Binder substitutions against a phage gp6-like head-tail connector protein

The starting design is a helical minibinder of 88 residues: SEEEEAEEDEAQLSPEQRRAFRKAKYEFWKKVKRNIRLVKKGKMSLAKLEKDFEKLLPILKKAAKSPGQRLVVLASARHALKAIKKLQ

Its target is the phage gp6-like head-tail connector protein from Bacillota: MNNEEKKEKLKELVQNNEEISIDKYYSTLEEIGDYESNYKDYMTTAPINVDIELSRLSNSDYELCTALLTMLLREDYFSNGSFEERYSNGQIMPVIERMIELLY

Folding the sequences together gives this model.
Amino acid sequence: MNNEEKKEKLKELVQNNEEISIDKYYSTLEEIGDYESNYKDYMTTAPINVDIELSRLSNSDYELCTALLTMLLREDYFSNGSFEERYSNGQIMPVIERMIELLY
Amino acid sequence: SEEEEAEEDEAQLSPEQRRAFRKAKYEFWKKVKRNIRLVKKGKMSLAKLEKDFEKLLPILKKAAKSPGQRLVVLASARHALKAIKKLQ
Repeated sequence: MNNEEKKEKLKELVQNNEEISIDKYYSTLEEIGDYESNYKDYMTTAPINVDIELSRLSNSDYELCTALLTMLLREDYFSNGSFEERYSNGQIMPVIERMIELLY
Repeated sequence: SEEEEAEEDEAQLSPEQRRAFRKAKYEFWKKVKRNIRLVKKGKMSLAKLEKDFEKLLPILKKAAKSPGQRLVVLASARHALKAIKKLQ
């Protein structure tokens, strides 16, 4: 999938936010090939401190962004509703927007 | 750790098996969250919410097909019970 096609898929996640679908995030990352199953290898904290890792976003490359987004999905896998809570706190969309920016 | 064991176990499952369990876990939480909202609005009793939780949890348990997924069920149940306890 080329960068233009990836951008279009990621932009679908930015649209219409009344209720987010965590399944849509998983399926989108899997479809574009950017679900980072090895996301833990990118992390700088042990145990992973999600807020510290997210603070790296502004200087991140695309691969780190995929790891950060995967980390957020896996946090929710072990803690019900965390992804929705982080979305409502404005912590999800900046990752998506950075990924889109880096695909230009 | 339990999370490391669950991650290693999940890596041995097919993409379809992983997706099926994630969907079941999401549906479980969506229903629990909806019922919490109804109790807060006075449209459902706490007793009814607890009874419905007892019906929802076995459905999620049946969806777990691996030891790692069963660990996640336990974590999800503990988290949901904590959220329900806050209503008291």

All structures and effects on binding described here are computed estimates, and none has been measured.

Binder helices 1, 2 and 4 gather around the target's aromatic pair, Y77 and F78. From helix 1, E3, A6 and E7 lie against F78, while E7 and E10 form salt bridges with target R74. From helix 2, F21, R22 and K25 meet Y77, W29 covers target loop residues N80 and G81, and K33 pairs with target E84. Helix 4 sets V72 against both rings and brings S76 and H79 to N80. Each variant alters the baseline, meaning the best binder so far, and is compared with it.

Is the variant combining E10W and W29H likely to gain or lose affinity? It is predicted to lose a great deal. Helix 1 gives up an acid that pairs with target R74, and helix 2 gives up the broad ring over target N80 and G81. No reliable bound arrangement emerges, so the new contacts are unknown and neither substitution can be singled out.

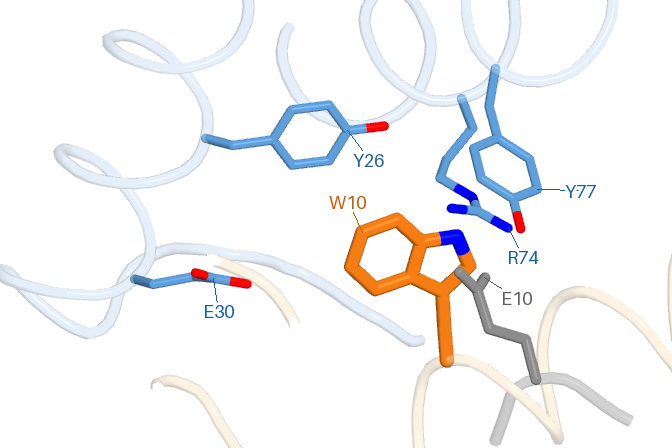
E10W is shown with the old side chain gray, the new one orange, and target Y26, E30, R74 and Y77 blue. Each close-up shows one of several predicted models, with close polar atoms joined by dashes; the text goes by what most predictions agree on, which may be fewer bonds.

With A11K, does the binder become less sticky toward the target? No, it is predicted to become stickier, and A11K enters the baseline. Neither alanine nor lysine at this helix 1 position holds a consistent contact with the target, and binder E10 stops resting against target Y77. The contacts do not explain the gain.

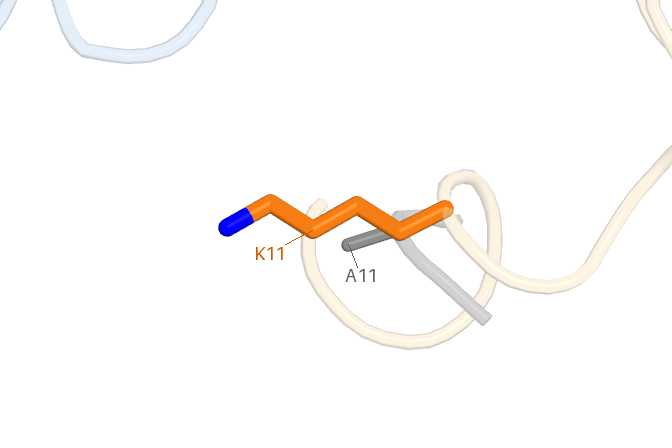
A11K is shown with no target residue near enough to draw.

Does E3I compromise recognition of the target? Yes, modelled recognition suffers badly. Isoleucine lies against target F78 just as the helix 1 glutamate does. Elsewhere, binder S76 and H79 lose hydrogen bonds to target N80, despite gains that include a salt bridge from binder E7 to target K40. A greasier side chain beside an aromatic ring is not automatically helpful.

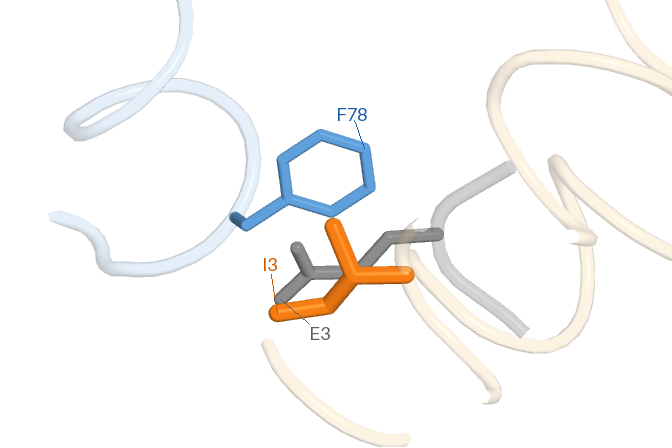
E3I is shown beside target F78.

Is binding lost with K61A and S76A together? Yes, predicted binding declines. Position 61 in helix 3 makes no lasting target contact with either side chain. In helix 4, serine hydrogen-bonds to target N80, whereas alanine only grazes it. The missing hydroxyl is a plausible cause, though the substitutions are not tested separately.

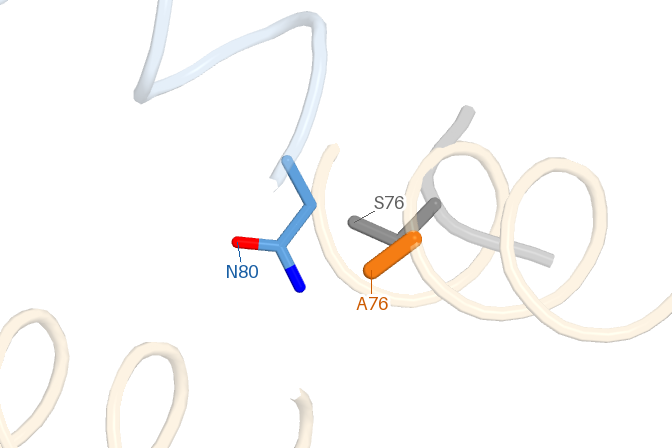
S76A is shown beside target N80.

Could you tell me whether Q69R with A75G gains or loses affinity? The computed affinity falls sharply. Both sit in helix 4, where position 69 brushes target Y77 before and after, and position 75 loses its faint touch on target F78. Hydrogen bonding to target N80 also rearranges. Glycine may loosen the helix, but the arginine could share the blame.

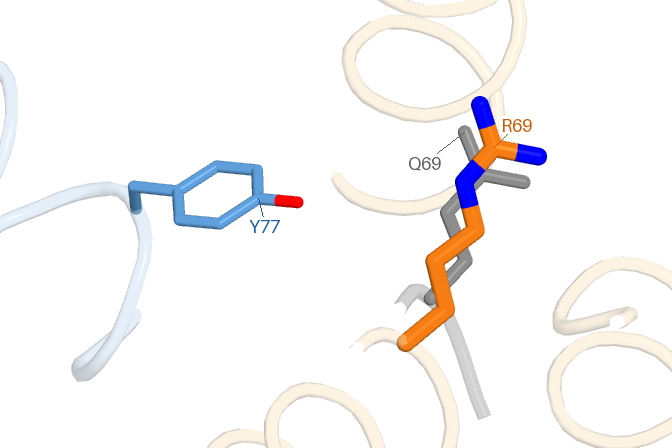
Q69R is shown beside target Y77.

Should F21Y be expected to raise or lower affinity? It is expected to lower it greatly. The helix 2 phenylalanine nestles against target Y77, and with tyrosine the binder finds no dependable placement. Perhaps this spot has neither room nor a partner for the added hydroxyl.

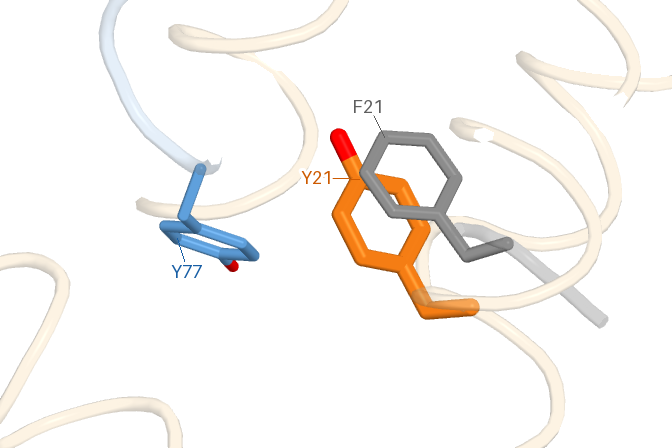
F21Y is shown beside target Y77.

Does H79Q make the binder less sticky? No, the modelled binder holds on better, and H79Q is carried forward. The helix 4 histidine touches target S79 and hydrogen-bonds to target N80. Glutamine keeps a bond to N80 and also reaches its backbone. Binder K25 gains a bond to N80 as well, while binder S76 loses its backbone bond there. The flexible amide, both donor and acceptor, seems well matched to this polar loop.

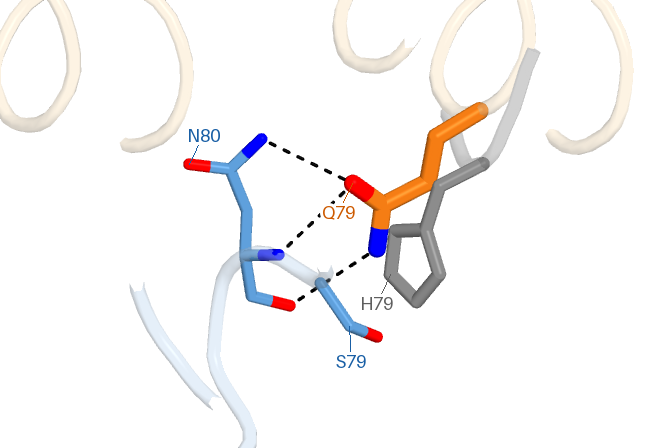
H79Q is shown with target S79 and N80.

Do E10Q and R18K compromise recognition? Yes, predicted recognition is much poorer. In the current baseline, binder E10 pairs with target R74 and both touches and hydrogen-bonds to target Y77, while neutral glutamine scarcely reaches either. Position 18 in helix 2 has no stable target contact either way, so the lost charge is the likelier cause.

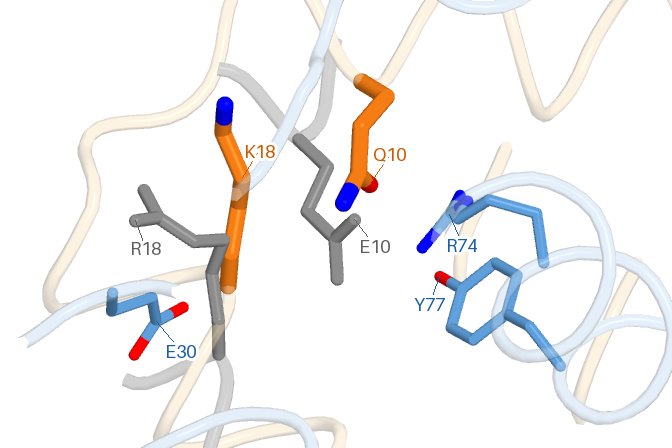
E10Q and R18K are shown with target E30, R74 and Y77.

Is binding lost with E10F and Q79A? Yes, computed binding drops steeply. Phenylalanine still lies against target R74 and Y77 but cannot form a salt bridge, and alanine gives up the hydrogen bonds to target N80. Either loss of polar contact could matter.

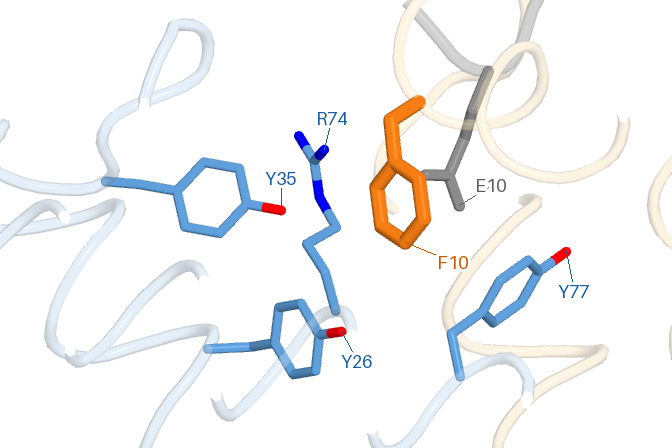
E10F is shown with target Y26, Y35, R74 and Y77.

Relative to the baseline, does R19N gain or lose affinity? It is predicted to lose affinity. The helix 2 arginine just reaches target D23 and E30, while asparagine makes no regular contact. Binder K23 picks up a salt bridge to D23, yet this apparently does not replace the arginine's attraction to the acidic patch.

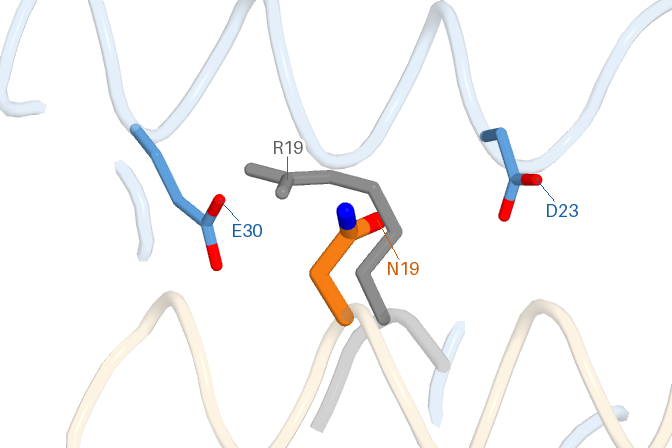
R19N is shown with target D23 and E30.

Is E7W likely to strengthen or weaken binding? It is expected to weaken it. The helix 1 glutamate hydrogen-bonds to target Y39, pairs with R74 and rests on F78. Tryptophan instead lies against target Y35, S37 and R74 and bonds to the S37 backbone. This new surface seems a poor trade for the charged interaction.

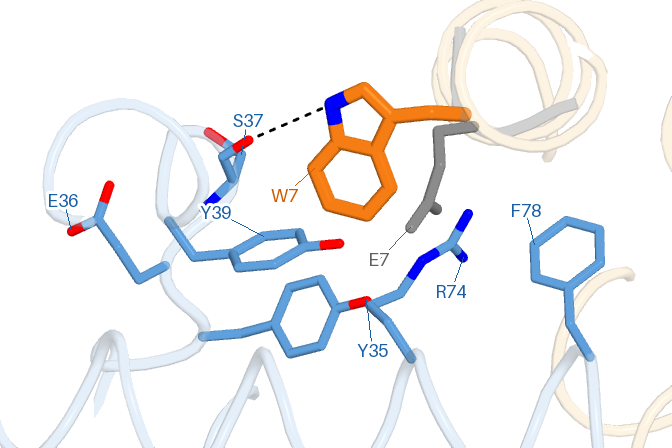
E7W is shown with target Y35, S37, Y39, R74 and F78.

With Q69L, does the binder become less sticky? Yes, it is modelled as less sticky. Leucine, like glutamine, only skims target Y77, and binder E7 gains a salt bridge to target K40. These contacts leave the decline unexplained.

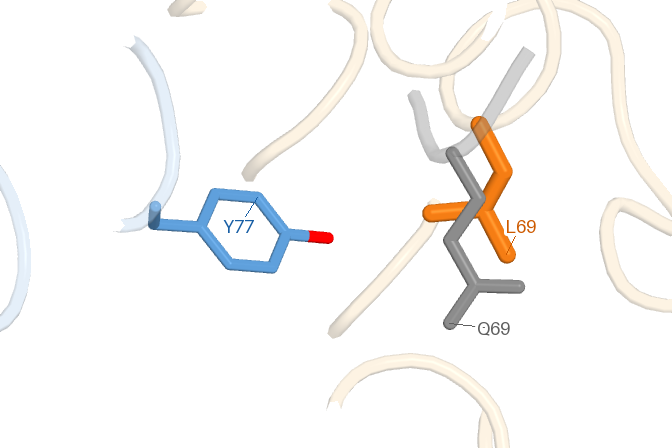
Q69L is shown beside target Y77.

Does K25H compromise recognition? Yes, severely in the prediction. The helix 2 lysine lies along target Y77 and hydrogen-bonds to target N80 and the backbone of target D76 and Y77. Histidine keeps only the packing, and binder S76 and Q79 also lose bonds to N80. The shorter ring probably cannot reach the lysine's partners.

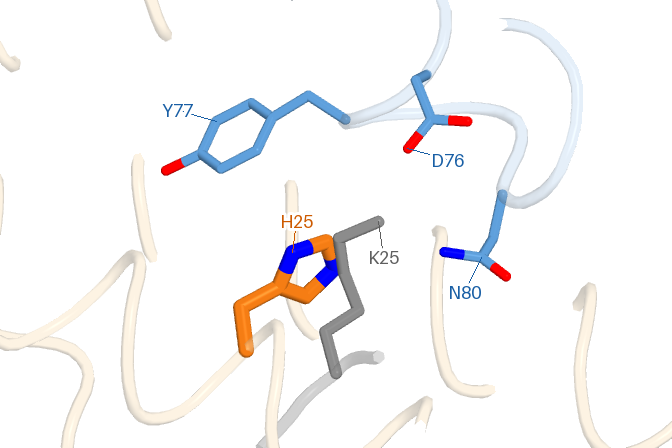
K25H is shown with target D76, Y77 and N80.

Is binding lost with K25L? Yes, predicted binding declines, though less than with histidine. Leucine preserves the contact with target Y77, but its side chain cannot hydrogen-bond, and binder S76 and Q79 again lose bonds to target N80. Packing appears to be only part of the lysine's job.

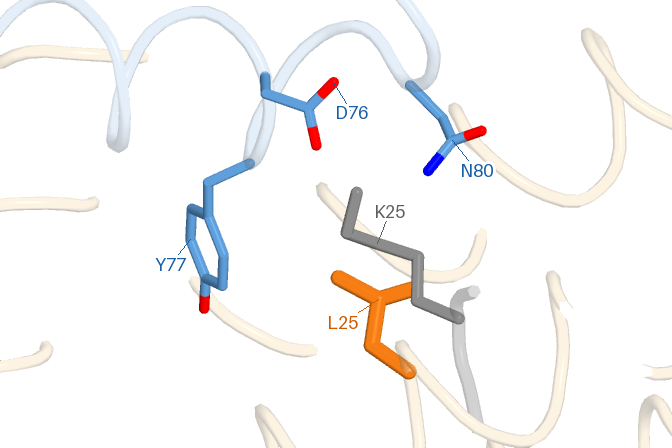
K25L is shown with target D76, Y77 and N80.

Could you say whether K23H with K25R gains or loses affinity? The computed loss is large. In helix 2, position 23 goes from no settled contact to a light touch on target D23. Arginine keeps the backbone bonds and the Y77 packing and adds a salt bridge to target D76, but binder positions 25, 76 and 79 all lose bonds to target N80. Keeping the charge may not suffice, although K23H could contribute.

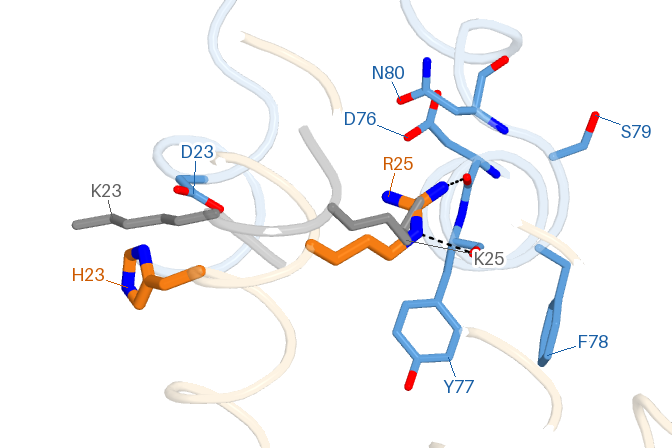
K25R and K23H are shown with target D23, D76, Y77 and N80.

Are E10D and L46V together likely to gain or lose affinity? They are predicted to gain it, and both join the baseline. The shorter aspartate keeps the salt bridge to target R74 while letting go of target Y77, and binder K11 now settles against target S37. Position 46 in helix 3 has no persistent target contact before or after. The result suggests that charge matters more than length at position 10, though neither substitution can be credited alone.

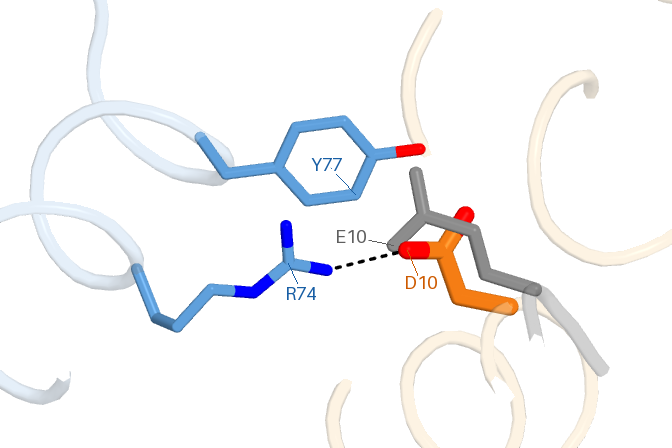
E10D is shown with target R74 and Y77.

With E7N and K11H, does the binder become less sticky? Yes, it is expected to be far less sticky. Asparagine trades the glutamate's bonds to target Y39 and R74 for glancing contacts. Histidine stays against target S37 but lacks the hydrogen bond that lysine now makes to target N38. Binder R18 and R22 gain salt bridges to target E30, apparently without compensating.

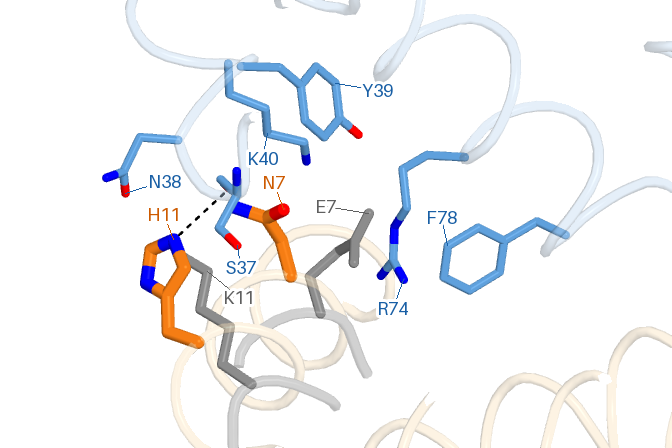
E7N and K11H are shown with target S37, N38, Y39, K40, R74 and F78.

Do F21L and K25N compromise recognition? Yes, modelled recognition is far weaker. Leucine still meets target Y77, but asparagine retains only the bond to target N80, leaving target D76 and Y77 behind. This fits a need for lysine's reach, though removing the ring at position 21 may also hurt.

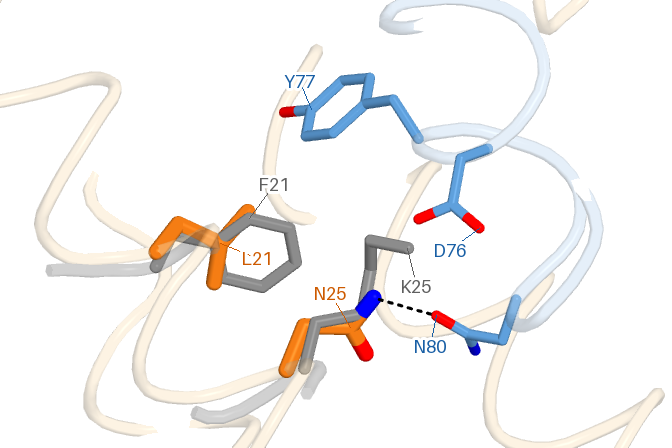
K25N and F21L are shown with target D76, Y77 and N80.

The best design overall carries E10D, A11K, L46V and H79Q. It is predicted to bind far better than the starting design, with a confidently modelled interface.

Its sequence is: SEEEEAEEDDKQLSPEQRRAFRKAKYEFWKKVKRNIRLVKKGKMSVAKLEKDFEKLLPILKKAAKSPGQRLVVLASARQALKAIKKLQ

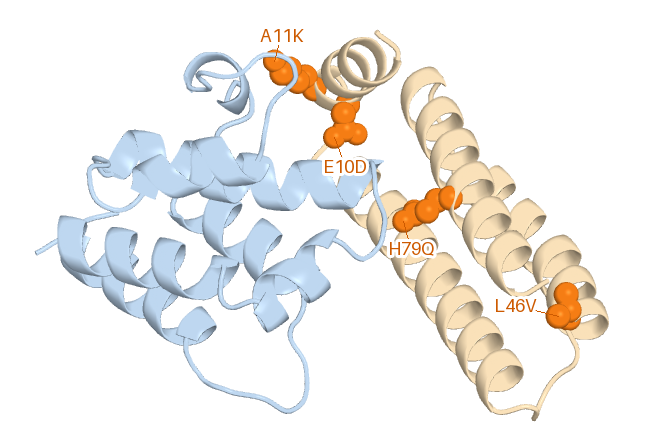
The final complex is shown with the target pale blue, the binder pale orange, and side chains that differ from the start as orange spheres.

The predictions favor a binder that surrounds target Y77 and F78 and makes polar contacts on either side. On one side, they favor acids at binder positions 7 and 10 facing target R74, with binder K11 beside target S37 and N38. In the middle, binder E3, A6, F21, R22 and V72 enclose the rings, and lysine at 25 outperforms every variant that replaces it, reaching both the target backbone and N80. On the other side, binder W29, S76 and Q79 supply a broad ring, a hydroxyl and an amide around target N80, while binder K33 pairs with target E84.

The predictions disfavor neutralizing the acids at 3, 7 and 10, adding a hydroxyl at 21, and variants that strip the polar side chains facing target N80. They also argue for caution at binder R19 and Q69, where substitutions lower predicted affinity even though the contacts are faint.